The target is the YopX protein from Moraxella.

Target sequence: MNAISVYYDGWQMDCCGEPFKIGDMVQWDCVKSNNDFLVQADYHYEAHDDADLVIAGKVIEIYGINCQYEKRDNGVLYPISYHKTSIPQAKEFMSDEVAESGFLVVLNDVAIK

Starting nanobody, numbered sequentially along the chain: QVQLVETGGGLVQAGGSLRLSCVASGGTSSIVRMGWFRQAPGKERDFVAGIIRFDGSTYYQDSVKGRFTISRDNAKNTVYLQMNSLKPEDTAVYYCKARAVVDVSSYTLYSVWGRGTLVTVSS

All structures and outcomes here were computed, so each change in binding is a prediction rather than a measurement.

## Trial 1: S30A, R33Y, S106E

In the binder's CDR1, Ser30 grazed target Leu77, while Arg33 formed a salt bridge with target Asp9 and lay against Trp11. Ser106 in CDR3 had no steady partner. The variant ranked far worse than the starting design, which remained the template for further replacements. No reliable complex emerged. Tyrosine cannot form arginine's salt bridge, a plausible cause, though all three replacements came together.

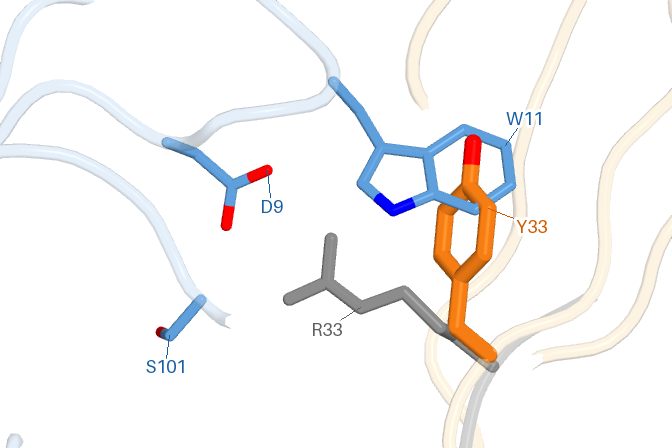
R33Y laid onto the earlier pose near target Asp9, Trp11 and Ser101, with the old side chain gray, the new one orange and target residues blue. In every panel, a dashed line is a polar contact in that particular model; a bond that most other predictions lack is treated as absent in the text.

## Trial 2: R33I, M34V, R99L

Binder Arg33 paired with target Asp9, and neighboring Met34 brushed target Trp11. In CDR3, Arg99 paired with target Asp96 and hydrogen-bonded to the Ser95 backbone. Predicted binding was far weaker, and the variant could not be placed with confidence. Putting hydrocarbon in place of both arginines probably left the target's carboxylates without partners.

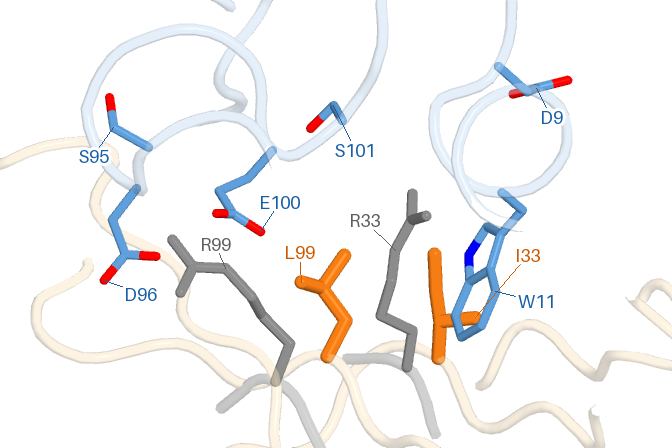
R99L and R33I, with target Asp9, Trp11, Ser95, Asp96 and Glu100.

## Trial 3: S29R, G35D, R99K

In CDR1, Ser29 lightly touched target Lys71, Gly75 and Leu77, and Gly35 was just within reach of target Trp11. Binder Arg99 held target Ser95 and Asp96. This variant underperformed badly in silico, with no dependable pose. Lysine preserved the charge at 99, so suspicion falls more on an arginine near target Lys71, or on a carboxylate at the normally sheltered position 35.

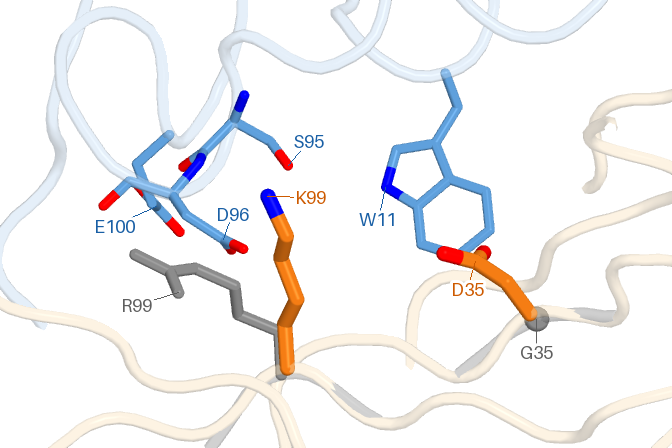
R99K and G35D laid onto the earlier pose, with target Trp11, Ser95, Asp96 and Glu100.

## Trial 4: V104L

Val104 in CDR3 made only glancing contact with target Leu77. With leucine there, the design ranked better and became the template.

Leu104 rested against target Leu77 and formed a backbone hydrogen bond to Gln68. Binder Tyr107 also gained a backbone hydrogen bond to target Asn66, and binder Arg33 bonded to the target's Ser101 backbone. This single replacement earns the credit: the longer side chain probably reached the hydrophobic surface and helped seat the loop.

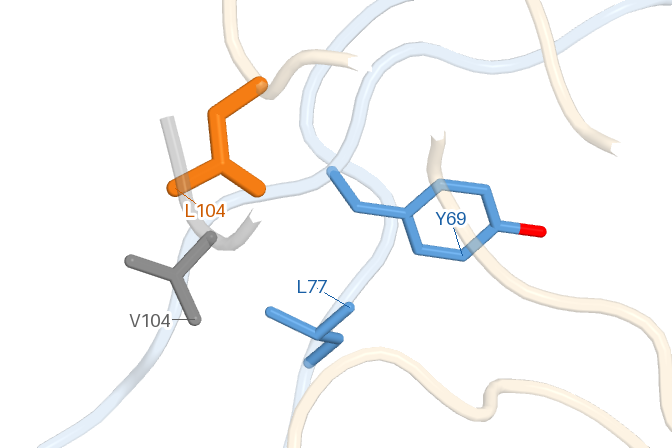
V104L beside target Tyr69 and Leu77, with the old binder laid onto the new pose.

## Trial 5: Y59H, R99K, L104M

Tyr59 in CDR2 lay across target Asp9, Trp11 and Gln12. Binder Arg99 engaged target Ser95 and Asp96, and binder Leu104 met target Gln68 and Leu77. The modelled interface deteriorated, so the template stayed.

His59 and Met104 kept the same partners. Lys99 retained the salt bridge, with its hydrogen bond now going to the target's Glu100 backbone, while binder Asp62 left target Cys16. Such modest shifts do not clearly explain the decline.

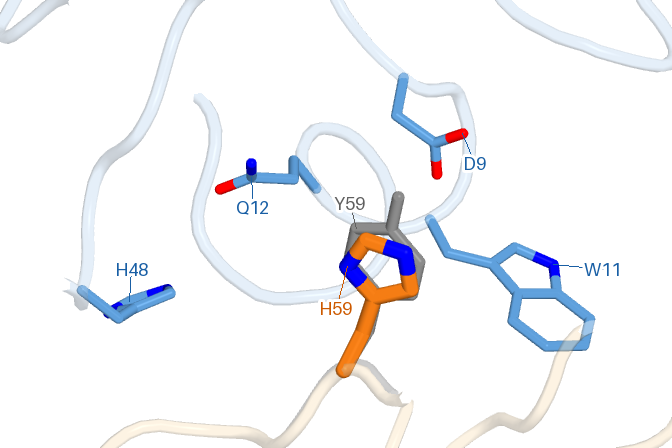
Y59H with target Asp9, Trp11, Gln12 and His48.

## Trial 6: F54Y, V101P, S105T

Phe54 in CDR2 sat against target Tyr78 and Pro79. In CDR3, Val101 covered target Tyr69 and Leu77, and Ser105 skimmed Gln68. The result was expected to be a stronger binder, and all three replacements were carried forward.

Tyr54 added target Tyr69 to its contacts, Pro101 stayed on Leu77, and Thr105 remained peripheral. Binder Ser29 gained a hydrogen bond to target Lys71. Wider aromatic contact or a loop stiffened by proline could each have helped.

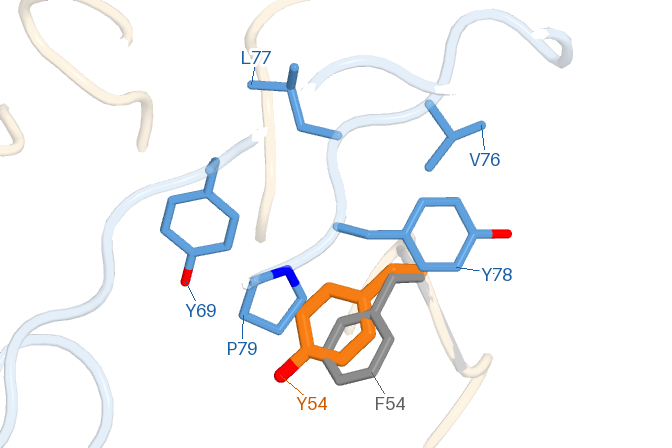
F54Y with target Tyr69, Val76, Leu77, Tyr78 and Pro79.

## Trial 7: I52V, Y59H, L109M

In CDR2, Ile52 grazed target Asp9 and Trp11, while Tyr59 now hydrogen-bonded to Asp9 besides lying against Trp11 and Gln12. Leu109 in CDR3 contacted target Tyr69 and Glu100. Predicted binding was weaker, and the variant was dropped.

Val52 only brushed Trp11 and Met109 kept leucine's partners, but His59 retained Trp11 alone. Binder Ser29 lost its bond to target Lys71, and binder Glu44 came near the like-charged target Glu92. Losing tyrosine's reach at 59 seems a likely cost.

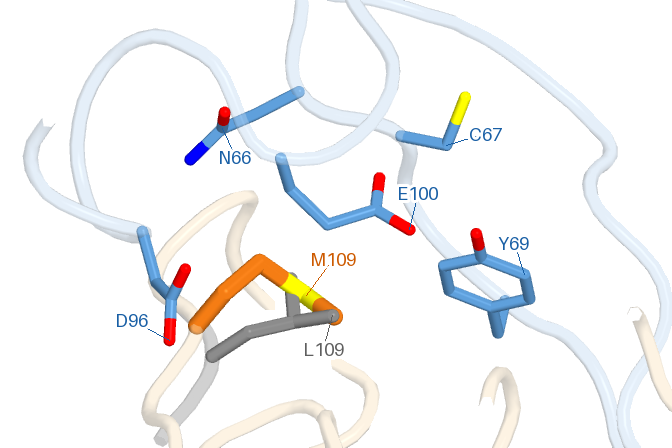
L109M with target Asn66, Cys67, Tyr69, Asp96 and Glu100.

## Trial 8: I52V, R99T, L109M

Binder Ile52 again lay at the edge of target Asp9 and Trp11, and binder Leu109 against target Tyr69 and Glu100. In this template, Arg99 merely leaned on target Glu100. The variant outperformed the template in silico and replaced it.

Thr99 hydrogen-bonded to Glu100, Met109 extended to target Asn66, and Val52 stayed marginal. Binder Arg33 gained a salt bridge with Glu100, perhaps because the shorter residue at 99 made room. Since trial 7 shared I52V and L109M, the difference between the two lay in gaining Thr99, keeping Tyr59, or both.

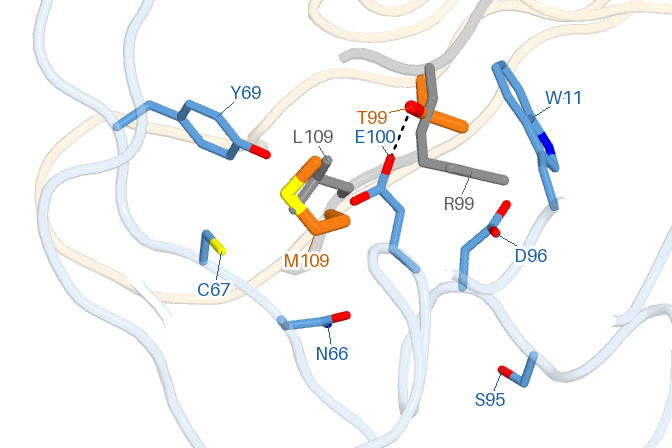
L109M and R99T, with target Asn66, Tyr69, Asp96 and Glu100.

## Trial 9: I51M, Y107F, S111K

Ile51 in CDR2 hardly reached target Trp11. In CDR3, Tyr107 lay across target Asn66 to Gln68 and Ser81 to His83, hydrogen-bonding to Ser81, and Ser111 bonded to target Asp96. The design ranked about the same, and the template was retained.

Met51 stayed peripheral. Phe107 kept the ring contacts and the backbone bond to Asn66 but lost the Ser81 bond, and Lys111 touched Asp96 without a salt bridge. Binder Asp62 gained a hydrogen bond to target His48. The hydroxyl at 107 appeared dispensable, unless other changes offset its loss.

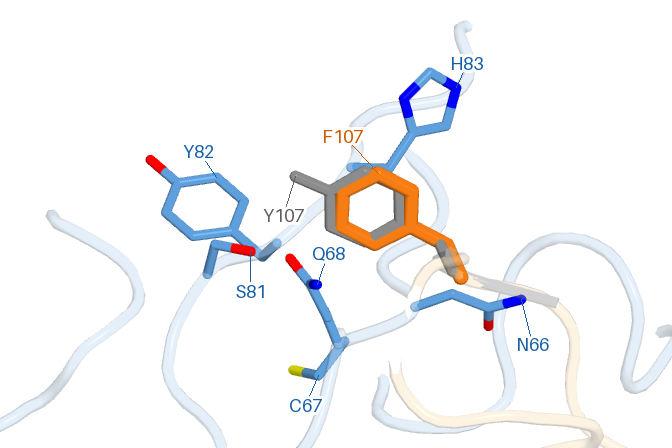
Y107F with target Asn66, Cys67, Gln68, Ser81, Tyr82 and His83.

## Trial 10: V52G, P101G, S106T

Binder Val52 grazed target Trp11, binder Pro101 sat on target Tyr69 and Leu77, and binder Ser106 skimmed target Cys67 and Gln68. The variant ranked far worse and yielded no trustworthy complex. The glycines may have loosened CDR2 and CDR3 while removing hydrophobic surface.

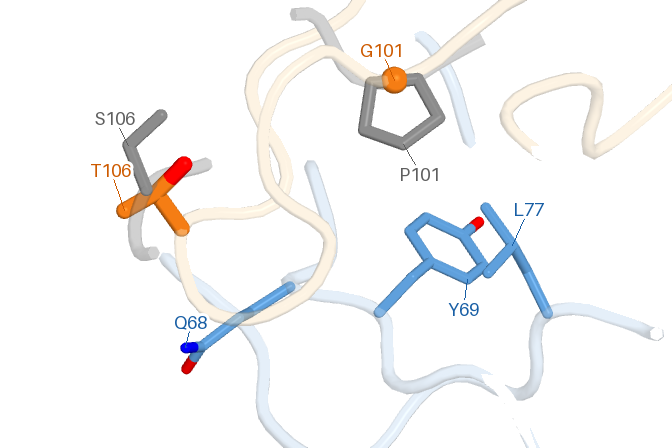
S106T and P101G laid onto the earlier pose, with target Gln68, Tyr69 and Leu77.

## Trial 11: G35D, S106N, Y107P

Binder Gly35 and Ser106 made slight contacts, with target Trp11 and with Cys67 and Gln68 respectively. Binder Tyr107 supplied broad ring contact and a backbone bond to target Asn66. A far weaker binder was expected, and its placement was uncertain. Proline lacks both an aromatic ring and a backbone NH, though Asp35, present in an earlier collapse, could also be responsible.

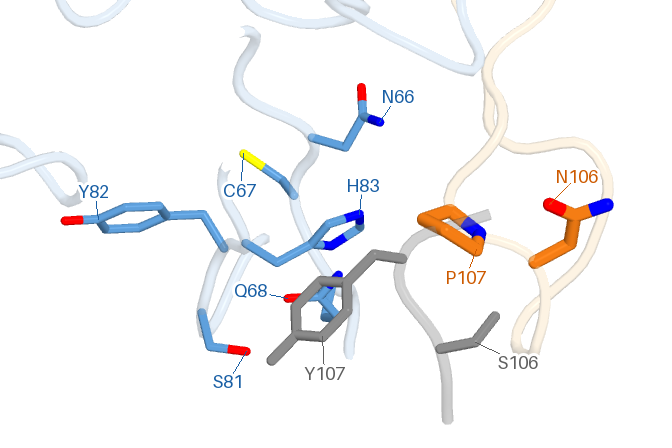
Y107P and S106N, with target Asn66 to Gln68 and Ser81 to His83.

## Trial 12: R33F

Binder Arg33 now bridged target Asp9 and Glu100, lay against Trp11 and bonded to the Ser101 backbone. Phenylalanine alone made predicted binding far weaker, leaving no credible pose. A ring might suit Trp11, but it offers neither charge nor hydrogen bonds, which this acidic patch apparently needs.

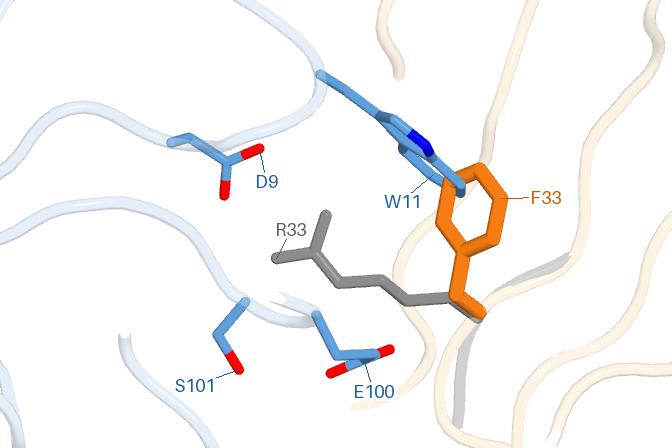
R33F laid onto the earlier pose, with target Asp9, Trp11, Glu100 and Ser101.

## Trial 13: R33I, M34F, G50W

Binder Arg33 held target Asp9 and Glu100, while Met34 in CDR1 and Gly50 in CDR2 lightly touched target Trp11. In silico, the variant underperformed by a wide margin and found no settled position. Losing the arginine may have been enough, and the bulky rings could have added crowding.

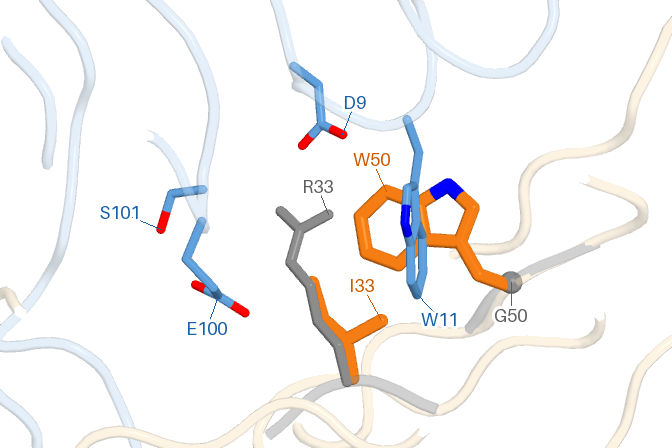
R33I and G50W laid onto the earlier pose, with target Asp9, Trp11, Glu100 and Ser101.

## Trial 14: S29D, K97R, P101A

Binder Ser29 hydrogen-bonded to target Lys71. In CDR3, Lys97 paired with target Asp96, and Pro101 covered target Tyr69 and Leu77. The design ranked worse and was set aside.

Asp29 formed a salt bridge with Lys71 and Arg97 kept the one with Asp96, but Ala101 only grazed its hydrophobic partners. A new, probably exposed ion pair may have been too little to repay that lost packing.

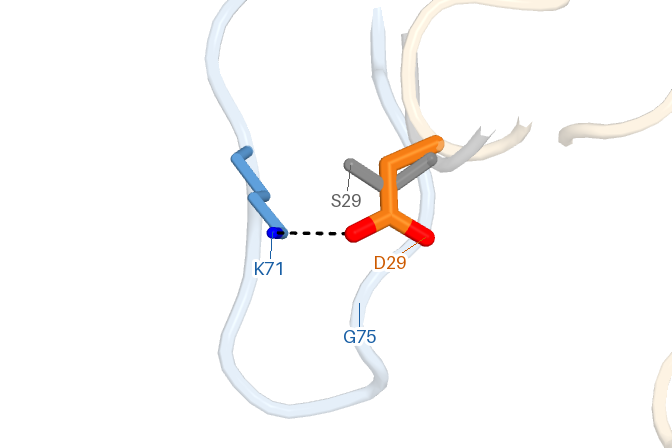
S29D with target Lys71 and Gly75.

## Trial 15: K97H, L104I, M109N

Within CDR3, Lys97 paired with target Asp96, Leu104 met target Gln68, Tyr69 and Leu77, and Met109 touched target Asn66, Tyr69 and Glu100. The modelled interface deteriorated sharply.

His97 had no steady partner, Ile104 lost the backbone bond and close packing, and Asn109 retained only Glu100. Binder Arg33 also let go of target Glu100 and Ser101, and binder Tyr54 left target Tyr69. The loop seems to have lost its hydrophobic and charged anchors together.

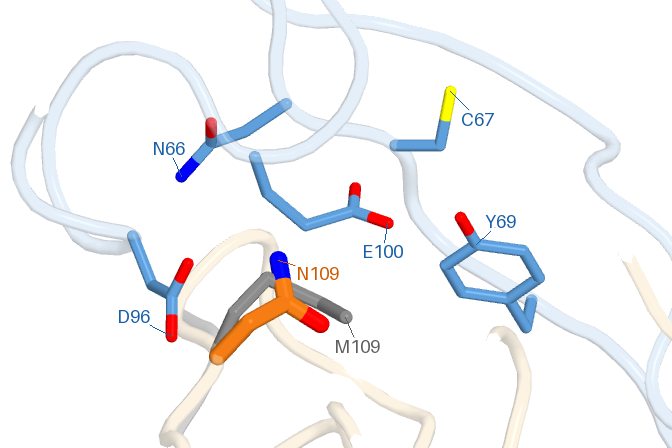
M109N with target Asn66, Cys67, Tyr69, Asp96 and Glu100.

## Trial 16: S29R, G35E, Y59H

Binder Ser29 bonded to target Lys71, Gly35 bordered target Trp11, and Tyr59 engaged target Asp9, Trp11 and Gln12. Predicted binding fell steeply, with no convincing arrangement of the chains. Arg29, an acid at 35 and His59 had each appeared in poorer designs, so none can be singled out.

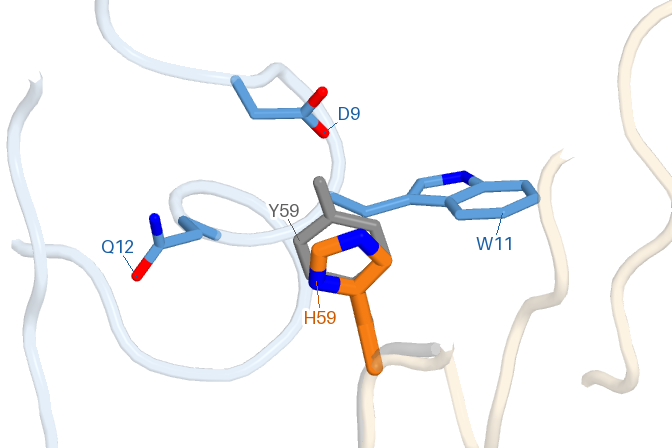
Y59H laid onto the earlier pose, with target Asp9, Trp11 and Gln12.

## Trial 17: R33N, G50D, Y59E

Binder Arg33 and Tyr59 both engaged target Asp9 and Trp11, with Arg33 also reaching Glu100 and Gly50 just touching Trp11. This design ranked far worse and could not be reliably positioned. Removing a positive charge and adding negative ones beside an acidic surface probably caused repulsion.

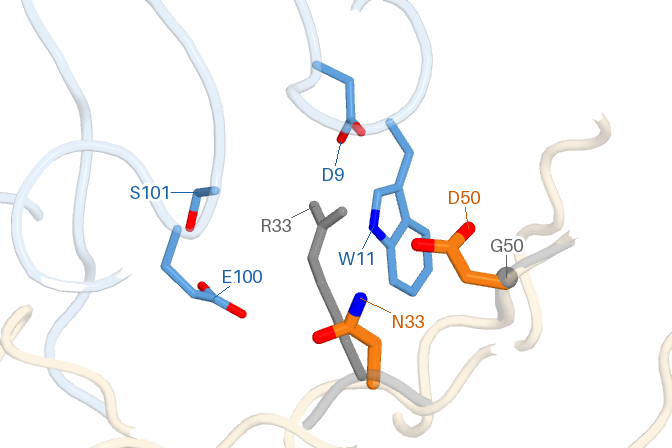
R33N and G50D laid onto the earlier pose, with target Asp9, Trp11, Glu100 and Ser101.

## Trial 18: R53Y, Y54I, Y107L

In CDR2, Arg53 rested on target Val76, and Tyr54 on target Tyr69, Tyr78 and Pro79. Binder Tyr107 spanned the target surface from Asn66 to His83. The variant was expected to be a much weaker binder, and no well-defined complex resulted. Branched aliphatic side chains probably could not reproduce the flat contacts at 54 and 107, though Tyr53 may have contributed.

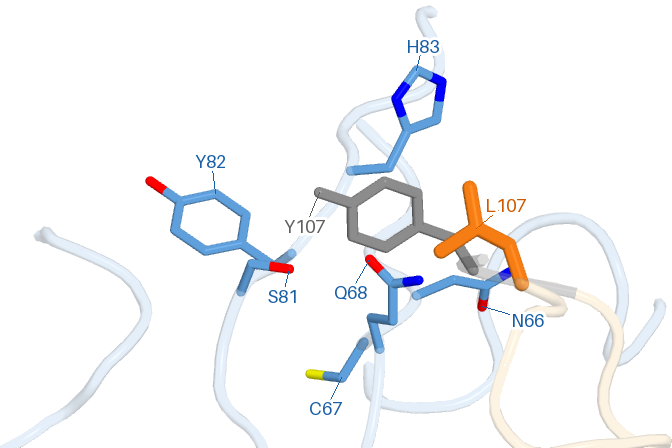
Y107L with target Asn66, Cys67, Gln68, Ser81, Tyr82 and His83.

## Trial 19: G35L, R53N, Y107F

Binder Gly35 lay at the fringe of target Trp11, and binder Arg53 against target Val76. Binder Tyr107 bonded to target Asn66 and Ser81 and covered their neighbors. The modelled interface improved, and this became the template.

Leu35 had no steady target contact, Asn53 only brushed Val76, and Phe107 kept most ring contacts and the backbone bond. Binder Asp62 gained target Cys16 and His48, while binder Arg33 gave up target Asp9, Trp11 and Ser101 but kept Glu100. These contacts do not readily explain the gain. Leucine may have improved packing within the binder, and its acceptance suggests that any trouble with acids at 35 came from charge rather than size.

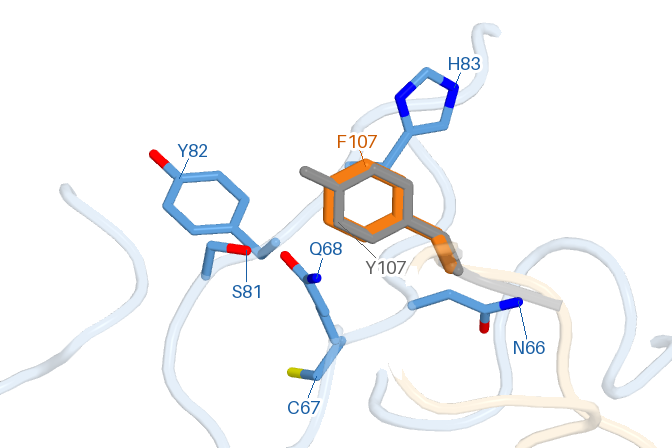
Y107F among target Asn66 to Gln68 and Ser81 to His83.

## What the predictions favor

The best design came from trial 19. It ranked far better than the start, with a confidently modelled interface, and carried G35L, I52V, R53N, F54Y, R99T, V101P, V104L, S105T, Y107F and L109M.

Final sequence: QVQLVETGGGLVQAGGSLRLSCVASGGTSSIVRMLWFRQAPGKERDFVAGIVNYDGSTYYQDSVKGRFTISRDNAKNTVYLQMNSLKPEDTAVYYCKATAPVDLTSFTMYSVWGRGTLVTVSS

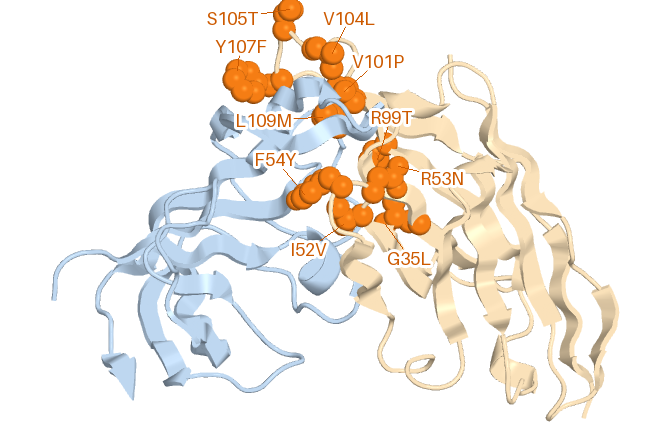
The final complex, with the target pale blue, the binder pale orange and side chains that differ from the start as orange spheres.

The predictions favor hydrophobic cover for target Tyr69 and Leu77, supplied by binder Val32, Pro101, Leu104 and Met109; of these, only Leu104 was shown to help on its own. They also favor aromatic rings at binder position 54, against target Tyr78 and Pro79, at 59, against Trp11, and at 107, against Cys67, Gln68 and Ser81 to His83. Either tyrosine or phenylalanine served at 107. Backbone hydrogen bonds from binder 104 and 107 to target Gln68 and Asn66 appear to hold CDR3 in place.

The target's acidic residues call for positive charges and hydrogen-bond donors: binder Arg33 and Thr99 at Glu100, and binder Lys97 and Ser111 at Asp96. Around the edges, binder Ser29 met target Lys71, and framework residues Phe37, Phe47, Gln61 and Asp62 together engaged target Asp14 to Cys16, His48 and Phe93.

The clearest thing to avoid is removing Arg33, since every design without it ranked far worse. On less direct evidence, the predictions also disfavor acids at binder positions 35, 50 and 59, arginine at 29, histidine at 59, glycine or alanine at 101, and the loss of a ring at 54 or 107.